# An antibody Fv against a NIPSNAP domain-containing protein from Nonomuraea

Target, possibly a single domain of the protein: MAAIAATPFVLMYAAAMAPQWITDHRLASLENRALKHPLPPGTTFGGSEPQGPVTGDSGDCWAGFAFSLRTERPPEEIKRYYEAAPFMRTDAHFFELSVSALQESADHVSVAVDTISSGTGDLRCW

Starting Fv, with heavy (HC) and light (LC) chains each numbered sequentially: VH: QVQLVQSGAEVKKPGASVKVSCKASGYTFDDYEIHWVRQAPGQGLEWMGYIDPEDGVTKYNEKFRGKATMTSDTSASTAYMELSSLRSDDTAVYYCARYGDQTPGLAYWGQGTTVTVSS VL: DIVMTQSPSTLSASVGDRVTITCKASQDIFFFLAWYQQKPGKAPKLLISDATTLQSGVPSRFSGSGSGTEFTLTISSLQPDDFATYFCQQFDDTSWTFGQGTKLEIK

Predicted structure:
Amino acid sequence: MAAIAATPFVLMYAAAMAPQWITDHRLASLENRALKHPLPPGTTFGGSEPQGPVTGDSGDCWAGFAFSLRTERPPEEIKRYYEAAPFMRTDAHFFELSVSALQESADHVSVAVDTISSGTGDLRCW
Amino acid sequence: QVQLVQSGAEVKKPGASVKVSCKASGYTFDDYEIHWVRQAPGQGLEWMGYIDPEDGVTKYNEKFRGKATMTSDTSASTAYMELSSLRSDDTAVYYCARYGDQTPGLAYWGQGTTVTVSS
Amino acid sequence: DIVMTQSPSTLSASVGDRVTITCKASQDIFFFLAWYQQKPGKAPKLLISDATTLQSGVPSRFSGSGSGTEFTLTISSLQPDDFATYFCQQFDDTSWTFGQGTKLEIK
């Protein structure tokens, strides 16, 4: 019974950390969808960055991810392509999403997706 | 090989509801949205919306908001679309579809499900 | 919503003809356009995506051109298998829309 009734401290820790685990899961899901989205024509994948840290202010969580594309297409075309993608959707969790694209070299464009989400209970966002 | 197989034809009375299924095979179901497209008799194609099986998030064409409800069951690799409060002008063929492997165009389509609403 | 307008609504042609179908968008959609072929009783078949990119298994007599607001689908030498209805579709906005269709009939 003692082992099954695990200490109340384990249960309280899990309850305290659940908001962080939910935030992390939703961000990872968004990144996975973005990386699996079909590439623009004439484009190949150039690599990805690990997800950035979740930070924030006043309970709003800020986070994002980035990846590189090998392409001859200009950054503004790449930005518009991803802005139209189904994964760029707001909901009760992600209430702001934005895409930026920057020329890294003659044939590479960096794409960054930045999010703002509700961080109620997630201490990283305070 | 990617396949989308839909449930069979349905005949319904006005006011009833219907749930169309779309079973996917040949790929990882959670990796792609499932889109729904309607075609009324003798008419063009209308995009109805999509569901993302990974997190259950949906996007609806405003015309079908409140009419259509899209769901999925990952364990069955199946997407569903329910139409409520059926009217005679809901008579149409309903398709499910998925992105191509190398293109955002809809390359994979179900065979279509005919829904007939008559009094 | 972005309105996609096709012309003509119906086109009569003979085997061997060069045919052109036009699609106009109500706003600039860049190159974010697909073309589909549909035969009676069948699901649509993707022919061209991104305005010009021919899909695997589609005959080379099909070609797409255009950007911005005006797009064309061209069949260089019409074959019997090409008599069908053709649809354009934009994917620039998350609320996708199709053109009303162009029926290509045998003359």

Every structure and outcome here is a computed prediction, with no measured affinity behind it.

## CDR-H2 and CDR-H1

The first variant carries HC V57Y, and the modelled interface improves greatly over the starting design. Valine at this CDR-H2 position rests against target R89. Tyrosine keeps that contact and extends to target D91. An aromatic ring offers an arginine a broad surface to lie against, which may explain the gain. Contacts also appear farther away, between HC P104 and target P38 and between LC F31 and target Y81, so the benefit may not be entirely local. This variant becomes the working design.

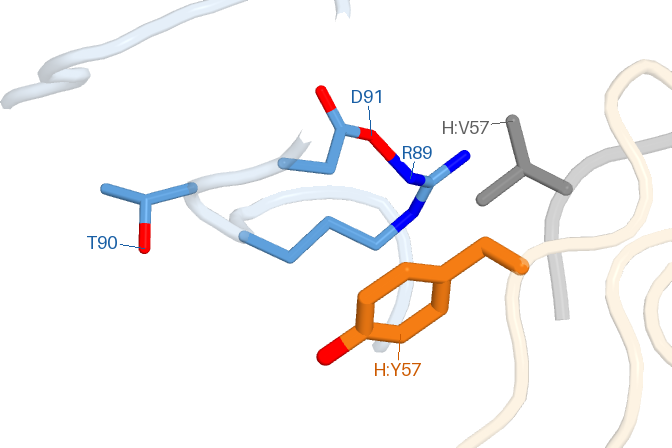
HC V57Y beside target R89, T90 and D91, with the old side chain in gray, the new one in orange and target residues in blue. Only one of the repeated predictions is pictured each time, with dashes for its possible hydrogen bonds; the description keeps to bonds found in a majority of the models.

With HC D30T, in CDR-H1, the modelled interface is essentially unchanged. Aspartate and threonine both hydrogen-bond to target R33 through their main chain. A bond of that kind can survive a change of side chain, which probably explains why the negative charge is dispensable here. The working design keeps HC D30.

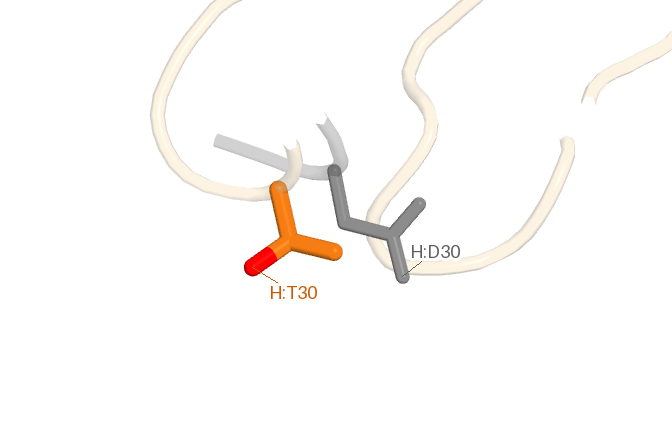
HC D30T, with no target residue near enough to be drawn.

## CDR-L3

LC D92K is computed to be unfavorable. The aspartate forms a salt bridge with R80, on a target helix, whereas lysine only grazes target A84. The hydrogen bond from the main chain of LC D28 to target R80 disappears too. The likely problem is that lysine gives up the contact with this arginine, supplies little in exchange and brings a like charge into its neighborhood. The mutation is dropped.

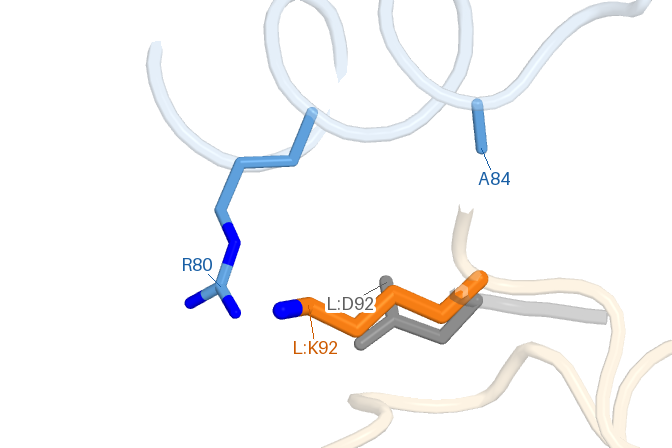
LC D92K with target R80 and A84.

## CDR-H3 and CDR-H2

The modelled interface deteriorates sharply with HC Y99E. In the working design this CDR-H3 tyrosine lies against target P38, a common pairing in which an aromatic face covers the nonpolar proline ring. The glutamate variant cannot be placed reliably on the target, so its contacts are unknown. Plausibly, a charged group that prefers water is a poor substitute for the ring. HC Y99 stays.

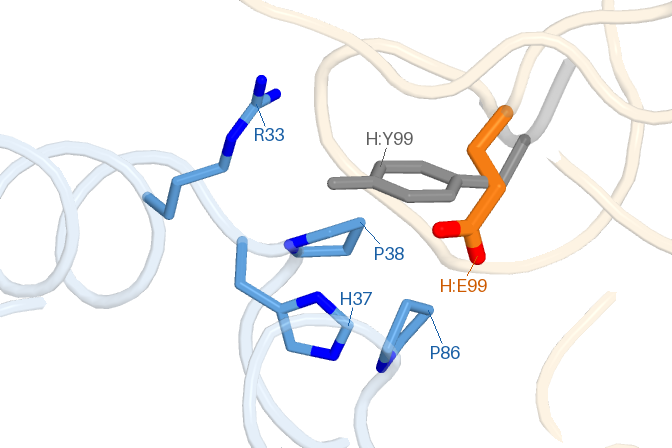
HC Y99E among target R33, H37, P38 and P86.

Back in CDR-H2, HC Y57N is computed to be strongly unfavorable. It removes the ring that covers target R89 and D91, and no dependable binding geometry emerges for the variant. Both valine and tyrosine can lay nonpolar surface against the arginine, and the short, polar asparagine probably offers too little of it. The working design retains tyrosine.

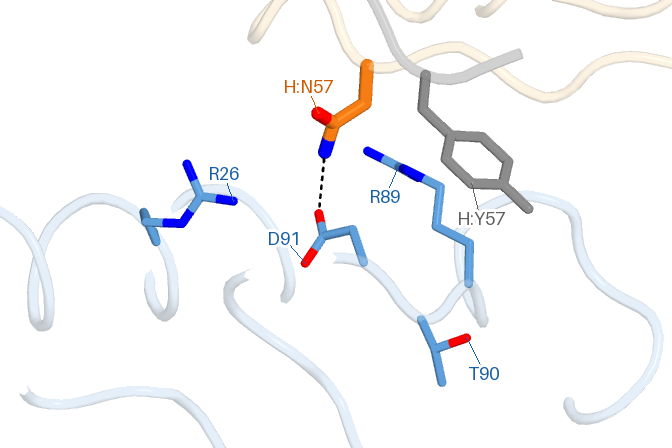
HC Y57N with target R26, R89, T90 and D91.

When HC P104A is introduced in CDR-H3, the modelled interface deteriorates. Proline sits snugly against target P38 and Y81, while alanine only brushes them. The smaller side chain fills less space, and it also releases the backbone restraint imposed by the proline ring. Either effect could account for the result, and the mutation is not kept.

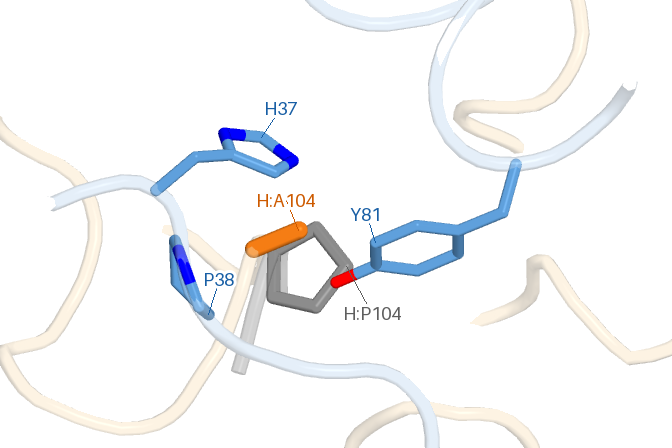
HC P104A near target H37, P38 and Y81.

## CDR-H1 and CDR-L3

The next variant pairs HC E33F with LC D92V and is computed to be unfavorable. HC E33 forms a salt bridge with target R33 and touches target P86. Phenylalanine keeps the proline contact and adds target F87, but cannot pair with a charge. On the light chain, valine trades the salt bridge to target R80 for a faint contact with target A84.

Hydrogen bonds are also lost from HC Y50 to the target P86 backbone and from the LC D28 backbone to target R80. The added nonpolar contact apparently fails to repay the polar losses, though the cost cannot be divided between the mutations. Neither is carried forward.

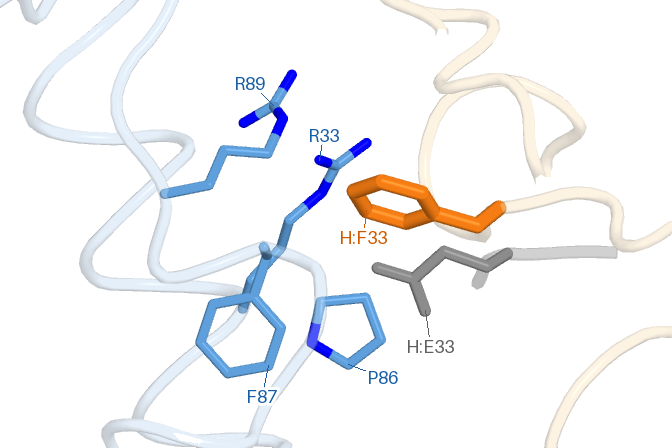
HC E33F with target R33, P86, F87 and R89.

HC Y32W leaves the modelled interface about where it was. This CDR-H1 tyrosine hardly reaches target R33, and tryptophan makes only glancing contact with target R33 and K36. The position seems too peripheral for a larger ring to matter, and tyrosine remains.

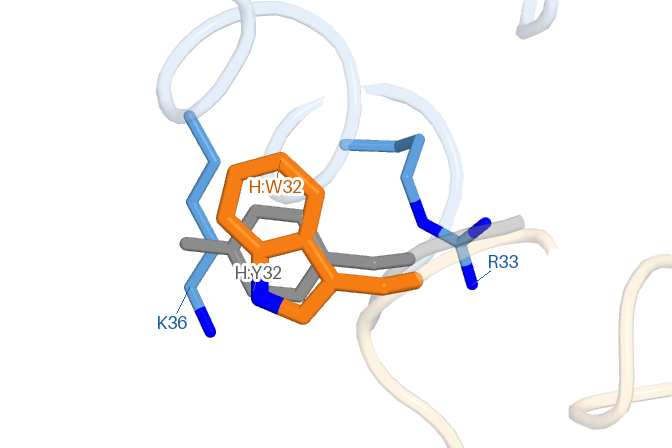
HC Y32W beside target R33 and K36.

## CDR-H2 and the light-chain loops

HC Y57V and LC F30Y are made together, and the modelled interface deteriorates. The return to valine preserves contact with target R89 but gives up target D91. In CDR-L1, tyrosine lies against target E77 and R80 just as phenylalanine does. Since the first variant isolates the advantage of tyrosine over valine at HC 57, the reversion is the likelier cause. The effect of LC F30Y alone is unknown, and the working design takes neither mutation.

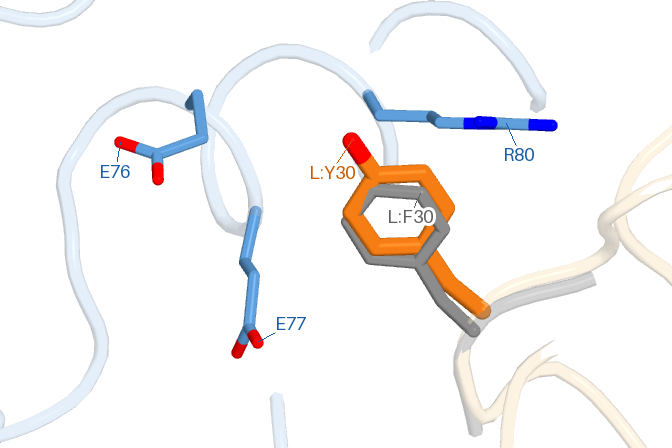
LC F30Y with target E76, E77 and R80.

Combining HC Y50V with LC D92W is computed to be highly unfavorable. In the working design, HC Y50 both covers target P86 and hydrogen-bonds to its backbone, while LC D92 pairs with target R80. The variant has no trustworthy bound arrangement from which to read new contacts. Valine lacks the reach and hydroxyl of tyrosine, and tryptophan may be too bulky for its site, but either or both could be responsible. The pair is discarded.

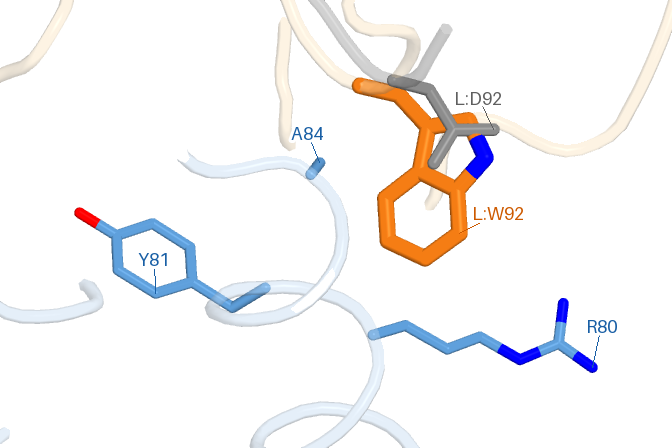
LC D92W near target R80, Y81 and A84.

## The heavy-chain loops and CDR-L1

With HC Y57E and HC G100A, the modelled interface deteriorates severely. The original tyrosine covers target R89 and D91, and the CDR-H3 glycine just skims target P38. Where the replacements would sit is uncertain, because the complex is not predicted with confidence. Glutamate might seem a natural partner for target R89, but it sacrifices the ring and could be repelled by target D91. Alanine may separately restrict the shape of CDR-H3. These possibilities remain unresolved, and both mutations are left behind.

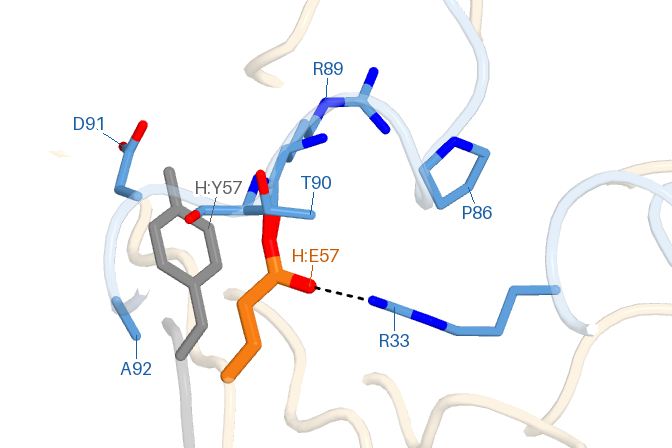
HC Y57E with nearby target residues, including R89, T90 and D91.

A variant bearing HC D30E and LC F32Y is computed to be very unfavorable. Beforehand, HC D30 bonds to target R33 through its main chain, and LC F32 nestles against target R80 and Y81. Afterward, no reliable placement is found. The earlier tolerance of threonine at HC 30 casts some suspicion on LC F32Y, whose hydroxyl might lack room or a partner, but neither mutation is tested alone. Conservative as they look, they are costly together and are not adopted.

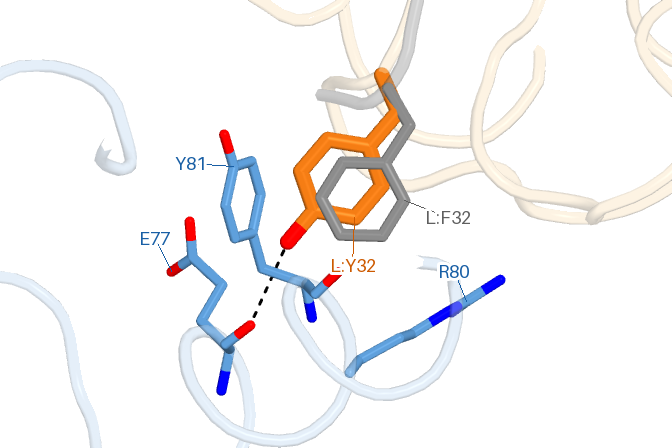
LC F32Y with target E77, R80 and Y81.

## CDR-H3 and CDR-H2 along the target's prolines

HC D101L makes the modelled interface deteriorate. Aspartate has only marginal contact with target P38, and leucine does little more, skirting target P38 and L39. Nearby, HC P104 loses its close contact with target P38. The aspartate may help set the conformation of CDR-H3, but these small contact changes do not clearly explain the outcome. HC D101 is retained.

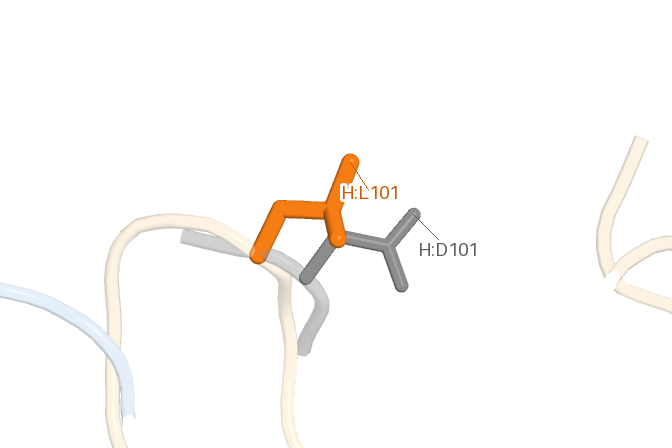
HC D101L, with no target residue within drawing distance.

Together, HC Y50F and HC P104A are computed to be unfavorable. Phenylalanine still rests on target P86 but has no hydroxyl to bond to its backbone. Alanine again leaves only light contact with target P38 and Y81. Because HC P104A is unfavorable by itself, this variant does not establish what the HC Y50 hydrogen bond is worth. The working design is left as it is.

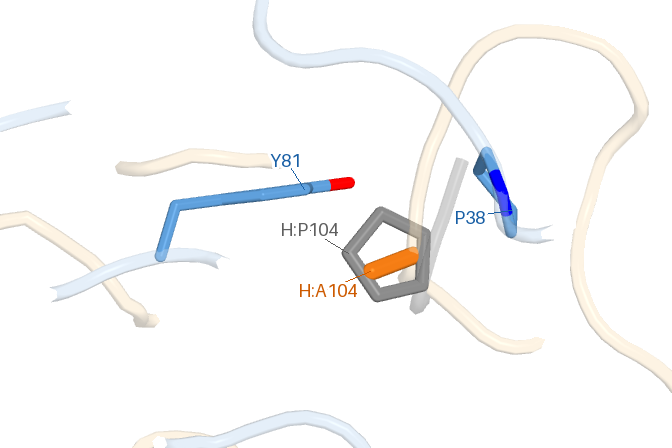
HC P104A beside target P38 and Y81.

## CDR-L3 and CDR-H3

With LC D92Y, the modelled interface improves. The salt bridge to target R80 is gone, but tyrosine lies against that arginine and hydrogen-bonds to it through its own main chain. The LC D28 backbone bond to target R80 is lost, as in the lysine and valine variants, so that loss does not by itself decide the outcome.

The position appears to reward close engagement of target R80, with or without a negative charge. Lysine and valine provide none, and tryptophan cannot be judged apart from its accompanying HC Y50V. LC D92Y joins HC V57Y in the working design.

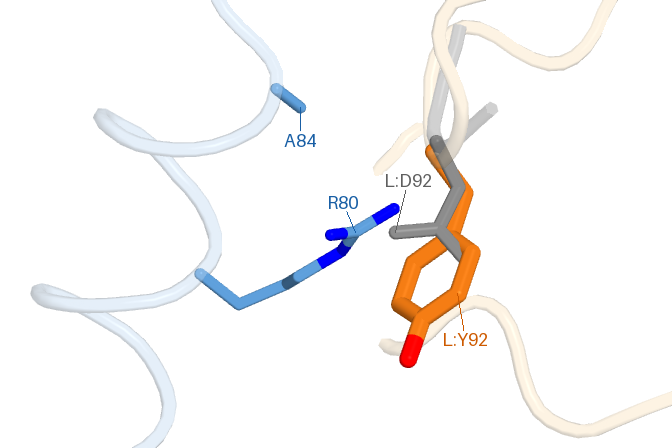
LC D92Y with target R80 and A84.

The CDR-H3 pair HC T103S and HC G105A is computed to be favorable. Serine, like threonine, scarcely meets target P38, and neither glycine nor alanine at HC 105 has a consistent target contact. Between them, HC P104 actually loses its packing against target P38. The contacts therefore do not explain the gain. A change in loop shape or flexibility is possible, and neither mutation can be credited alone. Both enter the working design.

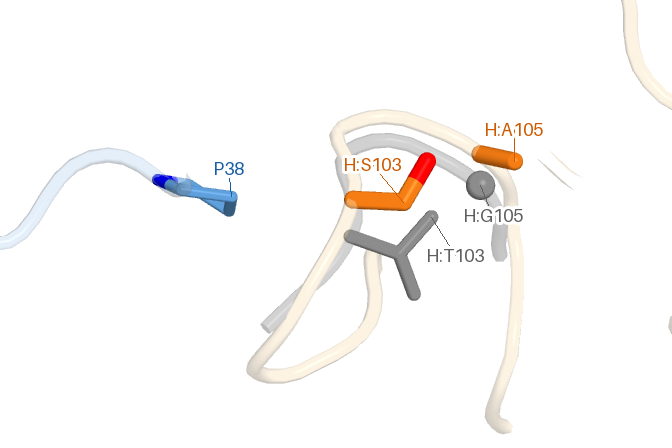
HC T103S and HC G105A with target P38.

## The acidic residues of CDR-H2

On introducing HC D52Q, the modelled interface deteriorates greatly. The aspartate forms salt bridges with both R33 and R89 of the target, and the glutamine variant yields no credible bound geometry. Glutamine is neutral and longer, so it probably cannot replace a compact negative charge shared between arginines. HC D52 stays.

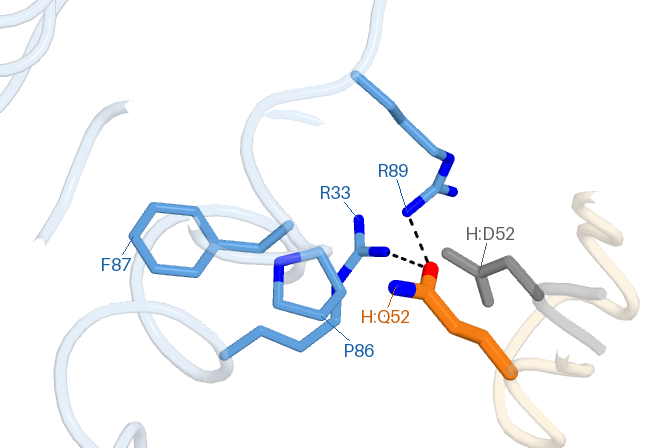
HC D52Q among target R33, P86, F87 and R89.

## The whole interface

The best design overall carries HC V57Y, HC T103S, HC G105A and LC D92Y. Its modelled interface improves greatly on that of the starting Fv, and is predicted with moderate confidence.

Final sequence: VH: QVQLVQSGAEVKKPGASVKVSCKASGYTFDDYEIHWVRQAPGQGLEWMGYIDPEDGYTKYNEKFRGKATMTSDTSASTAYMELSSLRSDDTAVYYCARYGDQSPALAYWGQGTTVTVSS VL: DIVMTQSPSTLSASVGDRVTITCKASQDIFFFLAWYQQKPGKAPKLLISDATTLQSGVPSRFSGSGSGTEFTLTISSLQPDDFATYFCQQFYDTSWTFGQGTKLEIK

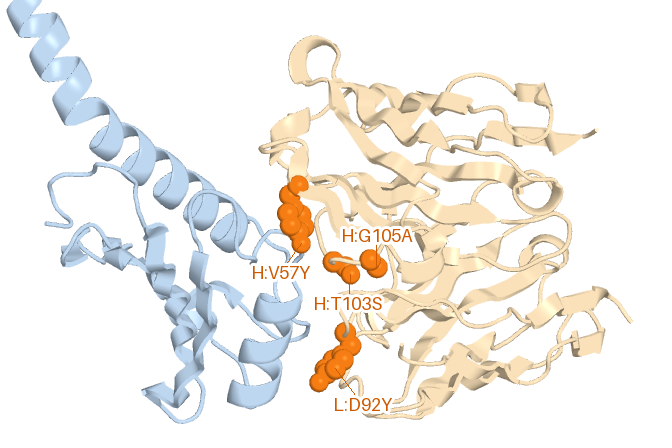
The final complex, with the target in pale blue, the binder in pale orange and side chains that differ from the start as orange spheres.

## What this target wants from a binder

The predictions favor acidic heavy-chain residues facing the target's basic patch of R33, K36 and R89. HC D52 bridges the arginines and has the clearest support from a single mutation. Around it, HC E33 and E54 pair with target R33, HC D31 with target K36, and HC D55 with target R89. More acid is not necessarily helpful, since HC D55 already lies close to the like charge of target D91.

They also favor aromatic rings against arginines and prolines. Tyrosine is the best residue tried at HC 57, against target R89, and at LC 92, against target R80. HC Y99 covers target P38, and HC Y50 covers target P86. LC F30, F31 and F32 spread over the target helix bearing E77, R80 and Y81, although none is tested alone. In CDR-H3, the preferred combination keeps HC D101 and P104, the latter against target H37 and Y81 in the final model, with serine at HC 103 and alanine at HC 105.

The computed outcomes argue against neutralizing HC D52, placing asparagine at HC 57 or glutamate at HC 99, putting lysine near target R80, trimming HC P104 to alanine, or changing HC D101 to leucine. Threonine at HC 30 and tryptophan at HC 32, where the side chains do little against the target, are tolerated but bring no predicted gain.